The target is a DUF4435 domain-containing protein from Campylobacterales.

Target sequence: MRIILHEGKDDKKYIKRICKEFNIKVSDDNFYEMGDKSSFFKENSSAYEYIKNNPRVSKILFVLDADYEKNDSKYGGYDNCEREIIKIRNNLKLFDISDYCITCNPNTKDGYFETLFFSCVPDDLKKCYNEFMTCSGFKEKENYKTIMTKLHELSSPSKPYDYEHPNFEDIVEKLKNLFKEEN

Starting nanobody sequence: QVQLVETGGGLVQPGGSLRLSCTASGYTFGDYGMNWVRQAPGKGLEWLSGIRSDGSITYYVDSVKGRFTISRDNAKNTLYLQMNSLQPDDTAVYFCARGSTINFTDGFFAYWGQGTQVTVSS

In silico complex, binder last:
Amino acid sequence: MRIILHEGKDDKKYIKRICKEFNIKVSDDNFYEMGDKSSFFKENSSAYEYIKNNPRVSKILFVLDADYEKNDSKYGGYDNCEREIIKIRNNLKLFDISDYCITCNPNTKDGYFETLFFSCVPDDLKKCYNEFMTCSGFKEKENYKTIMTKLHELSSPSKPYDYEHPNFEDIVEKLKNLFKEEN
Amino acid sequence: QVQLVETGGGLVQPGGSLRLSCTASGYTFGDYGMNWVRQAPGKGLEWLSGIRSDGSITYYVDSVKGRFTISRDNAKNTLYLQMNSLQPDDTAVYFCARGSTINFTDGFFAYWGQGTQVTVSS
């Protein structure tokens, strides 16, 4: 059984969309919601007890946001996040059955899963969305990233994102590898 | 075919040094991150160190940080591990491993060397 560890509900939705685009079959049994980013780095997180007690788990993909170093000096930013996820995987003895994907803008190496999607959106559209989010007050909402993605998807309903863009190569390849049959 | 061959293991006294080499063939070495992993007698695999494809960033487990240095020479298709201040707890089979995806240090380790034995004993 293959498991994707992800932060929240929106991450699961985004991963399912990518899987559908590439004909990767997934079910709800393939997803484990961690709840927040900090849970990835705690050896006693309930996800790790679940994995320990479930011998059917054969492959694991960690999917977590990079965030920003300015927000968290230990875990924030791609390099800190990568160092700590490698450490937790080694400490839990999951190194040889797991991989990770740190979602962000690949060019800046910071941000979130939504930032990855928006890395492929034209700058003039992003400027319009940011101005709306600011003047409407939605920038201050905890779910502002989700609001912004919905705004873009309503604006560009037929093909909001280009999943063949190089910025998606990491997550796409790792999802393919996770569900690849072993010979 | 992807092949990884480790060399440079042997017997060394505590406090001694060894330099491990991993020669890669069958793929574009400079496109992939590389890793060192070890297995002590009767224990599971332990990741030690990783290096990005261009050598720009290195990672170490705390137990070897400051004593071990990972490096690579992409012109020679060779990965290195310089091991200093070796202790009996460093006794293991040492493997180099390639990640499964381009430009990343880690992944499902589809490609491993056969390993080289390092023994630290007085």

However plausible they look, all structures and binding effects here are computed predictions, not measurements.

## Mutant 1: S100->F

Problem: The starting nanobody is our first reference. What does S100->F, in its CDR3 loop, do?

Solution: Computed binding goes down, so serine stays. A small polar side chain becomes a large aromatic one, but neither design docks reliably, and contacts cannot explain the result.

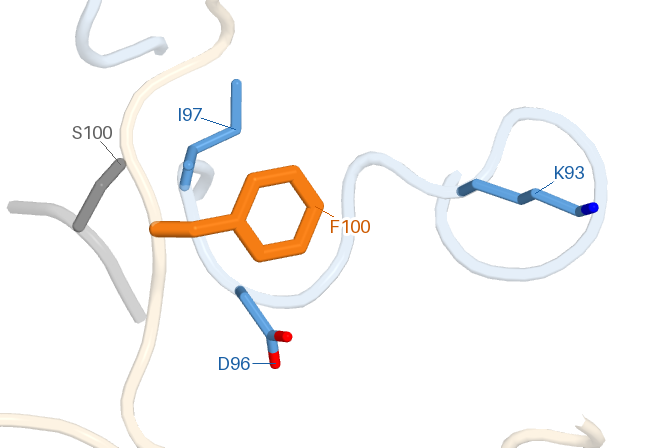
S100->F near target K93, D96 and I97 (blue), with the old side chain gray, the new one orange and the old binder overlaid on the new pose. These views use one predicted model apiece and draw its polar contacts as dashes; the text counts only contacts that most of the models share.

## Mutant 2: F108->G and F109->Y

Problem: How do F108->G and F109->Y, further along CDR3, fare together?

Solution: The calculation disfavors the pair. One substitution removes a ring and the other adds a hydroxyl. The binding mode remains uncertain, and neither can be blamed alone.

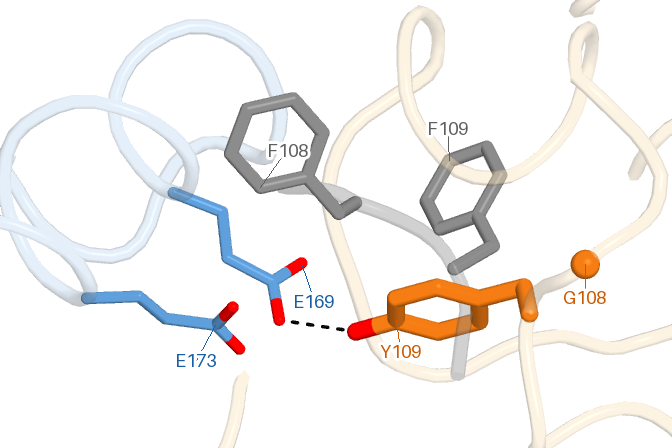
F108->G and F109->Y near target E169 and E173, with the old binder overlaid on the new pose.

## Mutant 3: T101->S, F104->L and F109->P

Problem: What if CDR3 takes T101->S, F104->L and F109->P at once?

Solution: Computed binding goes up, and this mutant becomes the reference. The nanobody now has a credible placement, with its L104 resting against target I86 and making a backbone hydrogen bond to target E82. Binder S101 and P109 have no consistent partner. Leucine may fit where a rigid ring does not, though the joint change leaves the credit unassigned.

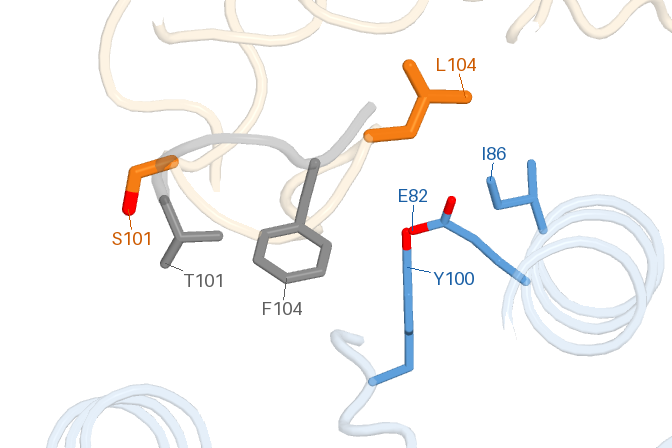
F104->L and T101->S near target E82, I86 and Y100, with the old binder overlaid on the new pose.

## Mutant 4: T105->R

Problem: What follows when T105->R puts a long, positive side chain in CDR3?

Solution: The mutant is far inferior by the score. Binder T105 nestles against target I86 and F95 and hydrogen-bonds to target R89 and Y100. With arginine, no reliable complex emerges. It is probably too long for this space, and target R89 may repel it.

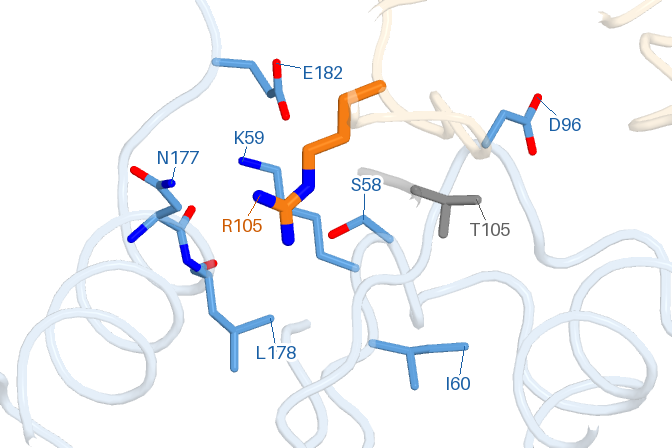
T105->R overlaid on the reference pose, with target residues including K59, D96 and N177.

## Mutant 5: T105->W

Problem: And how does the uncharged T105->W compare with the reference?

Solution: It is disfavored by the calculation. Tryptophan could in principle suit hydrophobic target I86 and F95, yet the docking becomes uncertain. Both replacements add bulk and remove threonine's hydroxyl, which suggests that size or hydrogen bonding matters here.

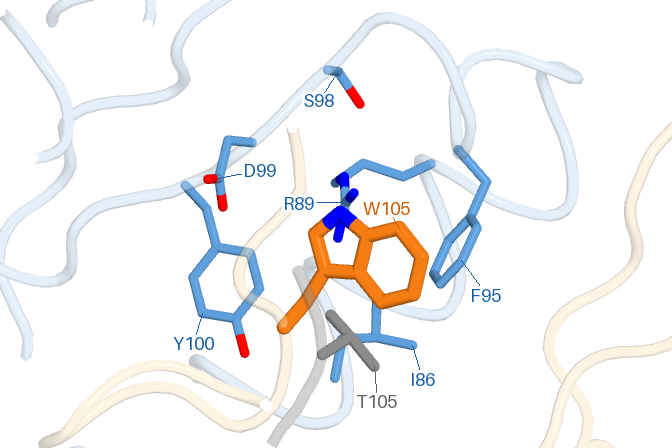
T105->W with target I86, R89, F95 and Y100.

## Mutant 6: L104->Q and T105->W

Problem: What happens when T105->W is paired with the neighboring L104->Q?

Solution: Computed binding drops steeply. The contacts that binder L104 and T105 make around target I86 give way to an unresolved placement. Since tryptophan alone costs less, polar glutamine seems to add a penalty, perhaps as a poor partner for that nonpolar residue.

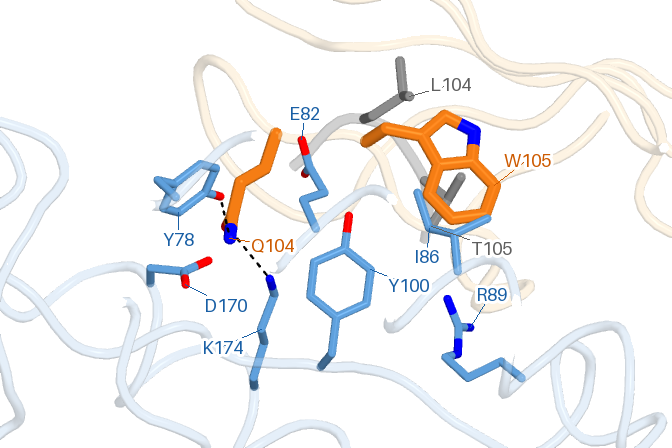
L104->Q and T105->W with target E82, I86, R89 and Y100.

## Mutant 7: Y59->D

Problem: Turn to the binder's CDR2. Which way does Y59->D move the prediction?

Solution: Computed binding goes far down. Binder Y59 lies against target R83, so an acid might seem a natural partner, but the aspartate mutant finds no dependable position. Its short side chain probably cannot replace the ring's broad surface.

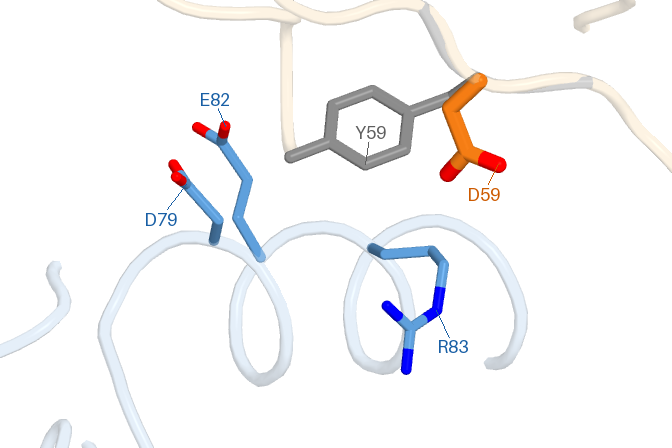
Y59->D overlaid on the reference pose, with target D79, E82 and R83.

## Mutant 8: Y59->E

Problem: Glutamate reaches one carbon further. What do we expect of Y59->E?

Solution: The calculation strongly disfavors it. The ring that meets target R83 is gone again, and the docking is again unreliable. Extra reach does not help, so the likelier causes are lost aromatic surface or repulsion from nearby target D79 and E82.

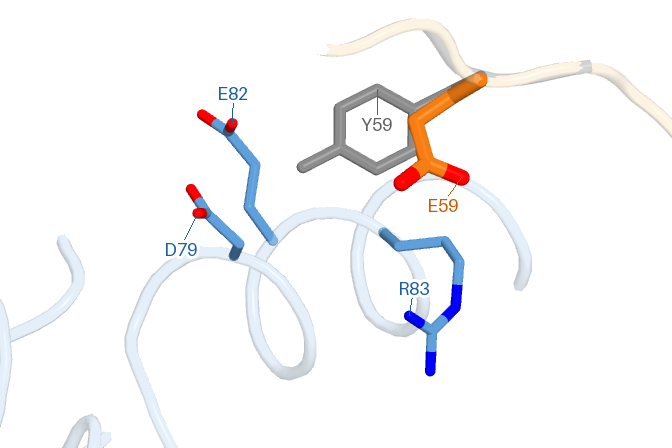
Y59->E overlaid on the reference pose, with target D79, E82 and R83.

## Mutant 9: I102->Y and L104->E

Problem: Back in CDR3, where does I102->Y with L104->E rank?

Solution: By the score it is greatly inferior. In the reference, binder I102 touches target D170 and binder L104 touches target I86; the mutant cannot be placed with confidence. Tyrosine may crowd the site, or glutamate may be repelled by target E82, and this pair cannot separate the two.

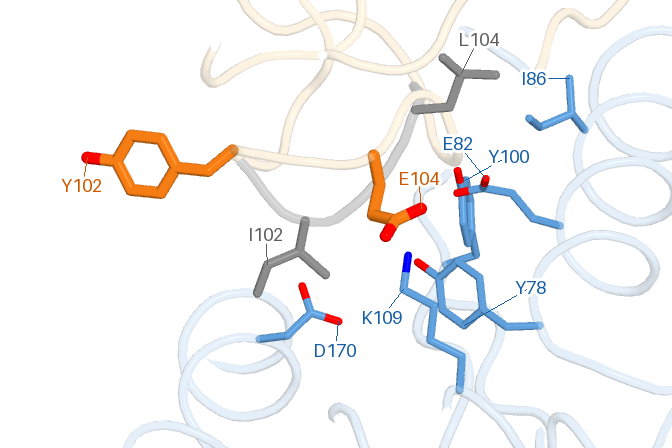
I102->Y and L104->E overlaid on the reference pose, with target Y78, E82, I86 and D170.

## Mutant 10: Y59->A and D106->N

Problem: What is the net effect of Y59->A in CDR2 and D106->N in CDR3?

Solution: Computed binding falls. Asparagine removes a negative charge close to target D99, while alanine removes the ring lying on target R83. Any relief from repulsion is apparently outweighed, but the mutant's structure is too uncertain to show how.

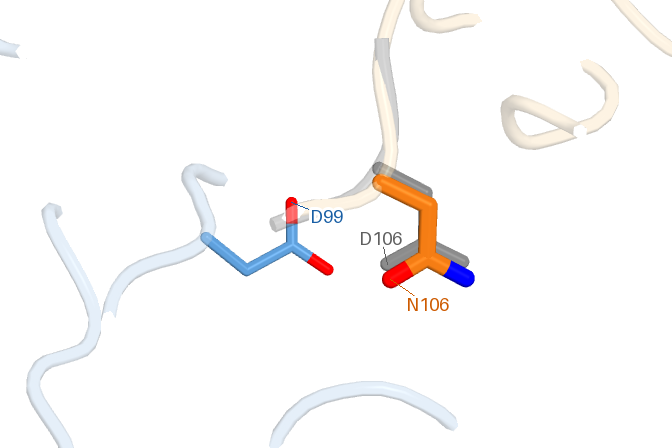
D106->N beside target D99.

## Mutant 11: L104->R

Problem: How does a positive charge in CDR3, from L104->R alone, fare?

Solution: It is heavily disfavored by the calculation. Arginine might have paired with target E82, but no settled complex appears. Together with the glutamine and glutamate mutants, this suggests that the spot beside target I86 prefers leucine's compact, nonpolar side chain.

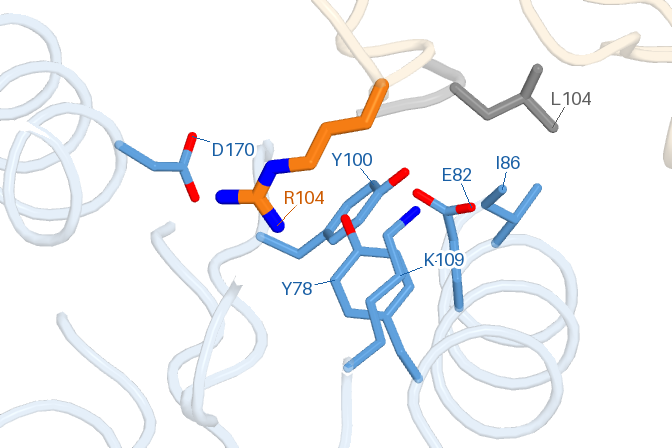
L104->R overlaid on the reference pose, with target Y78, E82, I86 and Y100.

## Mutant 12: P109->F

Problem: P109->F returns one CDR3 position to its starting residue. What results?

Solution: The mutant is superior by the score and becomes the reference. Where proline has no lasting contact, binder F109 leans on target N177, although binder F108 lets go of target I97. Added surface or a less constrained backbone may explain the gain. Mutant 3 therefore probably owes its advantage to T101->S, F104->L or both.

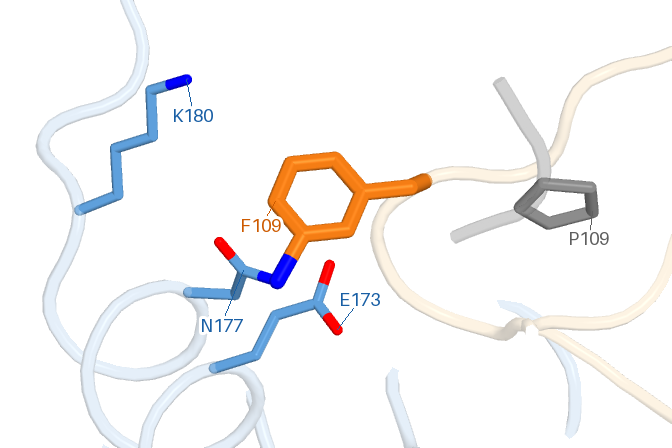
P109->F with target E173, N177 and K180.

## Mutant 13: F108->Y

Problem: F108->Y adds just a hydroxyl to a CDR3 ring. What does that do?

Solution: Computed binding goes sharply down. Binder F108 sits among target K59, S98, D99, N177 and L178. Tyrosine gains contact with target I97 and a hydrogen bond to the target I60 backbone, but leaves L178, and binder T105 loses its hydrogen bond to target R89. The hydroxyl seems to shift a snugly seated ring, at a cost the new bond does not repay.

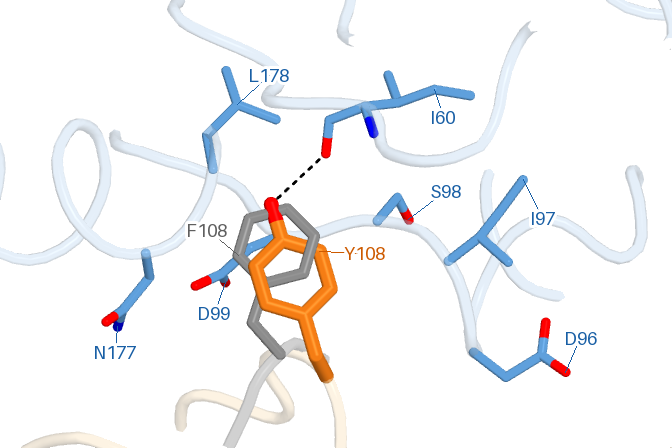
F108->Y with target I60, I97, N177 and L178.

## Mutant 14: T105->S

Problem: What happens when T105->S trims a methyl group from CDR3?

Solution: The calculation favors it, and serine is carried forward. Threonine's contacts with target I86, F95 and R89 give way to hydrogen bonds with target D99 and K174, while serine lies against target Y100 and bonds to it through the binder backbone.

Elsewhere, binder R52 reaches target Y78 and binder Y59 bonds to target D79 and E82. Binder I102 loses its hold on target Y78, and binder N103 its bond to target Y100. A smaller residue that keeps the hydroxyl plausibly lets the loop reseat, consistent with the results for arginine and tryptophan.

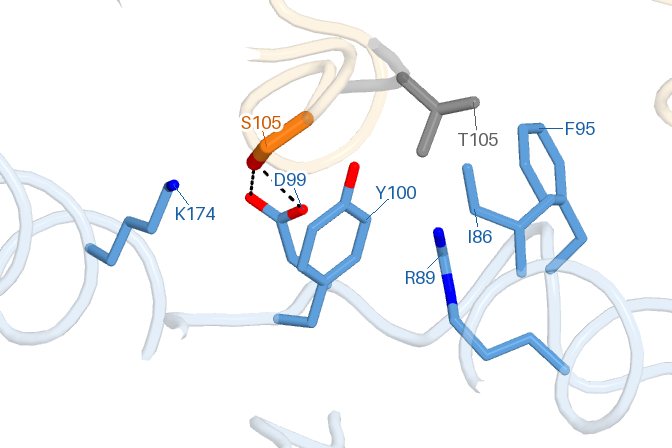
T105->S with target I86, R89, F95, D99, Y100 and K174.

## Mutant 15: D106->N

Problem: What does D106->N do on its own, with binder Y59 intact?

Solution: It is inferior by the score. Binder D106 lies near the like-charged target D99, but in this reference it also forms a salt bridge with target R89. Asparagine trades that for hydrogen bonds to the backbone of target F95 and S98. Among other shifts, binder W47 loses its bond to target N90, and binder I102 releases target K109 and D170. The charge may be worth more than the repulsion costs.

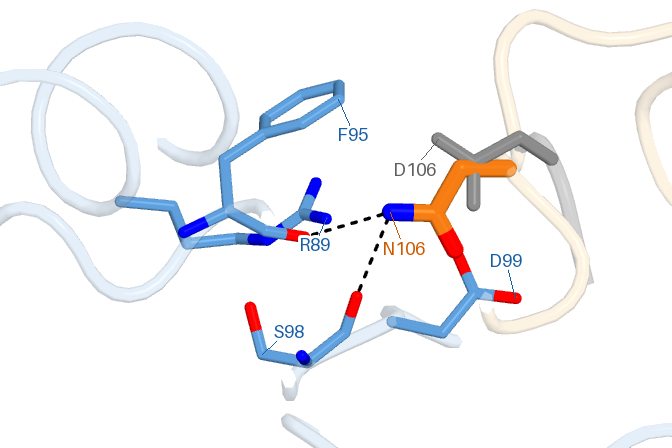
D106->N with target R89, F95, S98 and D99.

## Mutant 16: N103->S and G107->A

Problem: N103->S shrinks one CDR3 residue and G107->A enlarges another. Where does the balance fall?

Solution: Computed binding rises, and both enter the reference. Binder S103 keeps asparagine's hydrogen bond to target Y78 and contact with target Y100, gives up target E82, and adds bonds to target D170 and K174. Binder A107 only grazes the target, without glycine's backbone bond to target D99. Binder R52 and Y59 shift toward target D79 and I86, respectively. Serine's polar network is a tempting explanation, but neither substitution is tested alone.

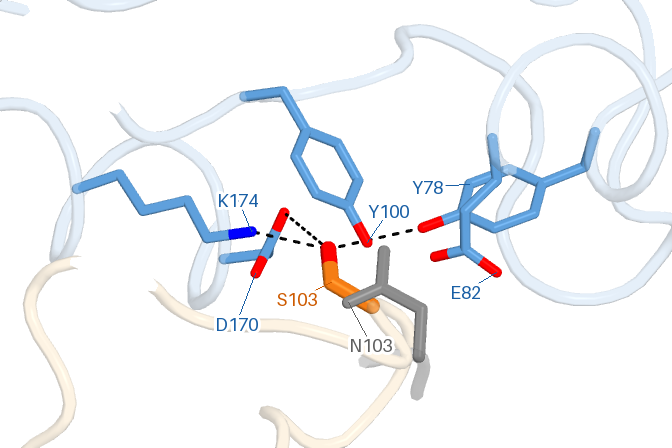
N103->S with target Y78, E82, Y100, D170 and K174.

## Mutant 17: I102->L

Problem: I102->L swaps a CDR3 residue for its isomer. Does the prediction move?

Solution: Yes, the calculation strongly disfavors it. Both residues touch target Y78, P106 and D170 and make a backbone bond to Y78, so local contacts do not explain the drop. Further off, binder R52 loses its packing and hydrogen bond with target D79, and binder Y59 leaves target I86. Moving the side chain's branch may tilt the nanobody.

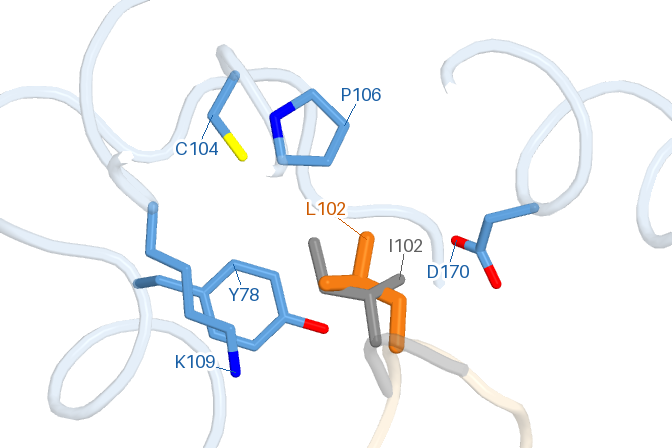
I102->L with target Y78, P106 and D170.

## Mutant 18: L104->I

Problem: And what of the opposite swap two residues along, L104->I?

Solution: Computed binding goes down, so leucine stays. Isoleucine touches target I86 and keeps the backbone bond to target E82, but loses the one to target Y100. CDR2 contacts also rearrange, with binder R52 moving from target D79 toward Y78. Branching next to the backbone may distort the loop, so being hydrophobic appears insufficient here.

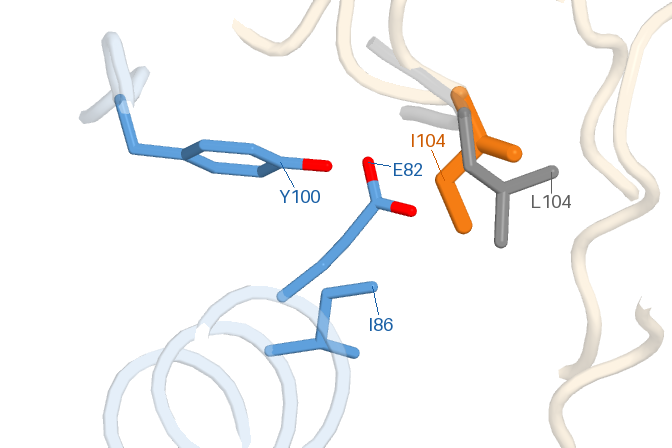
L104->I with target E82, I86 and Y100.

## What the target wants

Mutant 16 is the best design, far superior to the start by the score. It carries T101->S, N103->S, F104->L, T105->S and G107->A.

Final sequence: QVQLVETGGGLVQPGGSLRLSCTASGYTFGDYGMNWVRQAPGKGLEWLSGIRSDGSITYYVDSVKGRFTISRDNAKNTLYLQMNSLQPDDTAVYFCARGSSISLSDAFFAYWGQGTQVTVSS

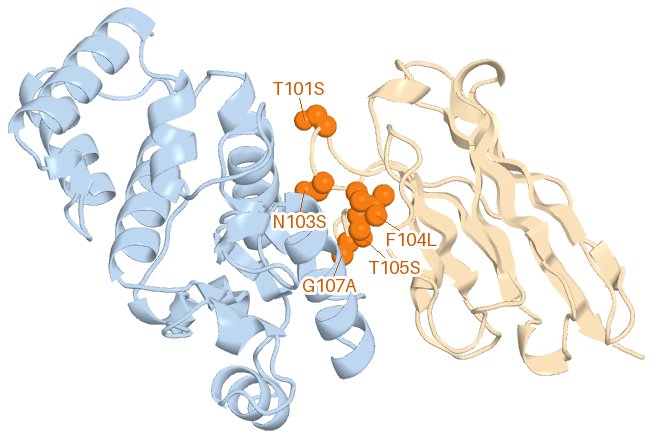
The whole final complex, with the target pale blue, the binder pale orange and side chains that differ from the start as orange spheres.

The predictions favor an interface led by CDR3, with precisely shaped nonpolar residues. Binder I102 lies on target Y78, P106 and D170, binder L104 bonds through its backbone to target E82 and Y100, and binder F108 sits between target K59 and L178. Phenylalanine is preferred to proline at binder 109, where it finally meets target F95.

Among these, small hydroxyl residues suit the polar patch around target Y100, D170 and K174: serine at binder 105 and, less certainly, at 103. Aspartate is preferred to asparagine at binder 106, although its salt bridge is absent from the final model.

Outside CDR3, the predictions favor keeping binder Y59, which ends up against target I86 and K87, hydrogen-bonded to N90. Binder R52 forms salt bridges with target D79 and E82, and the binder's framework V37 and W47 cover target F95, though these positions are not varied.

The calculation argues against acids at binder 59, charged or long polar residues at 104, bulk at 105 and a ring hydroxyl at 108. Even exchanging isoleucine and leucine at binder 102 or 104 lowers computed binding, so side-chain shape appears to matter alongside chemical class.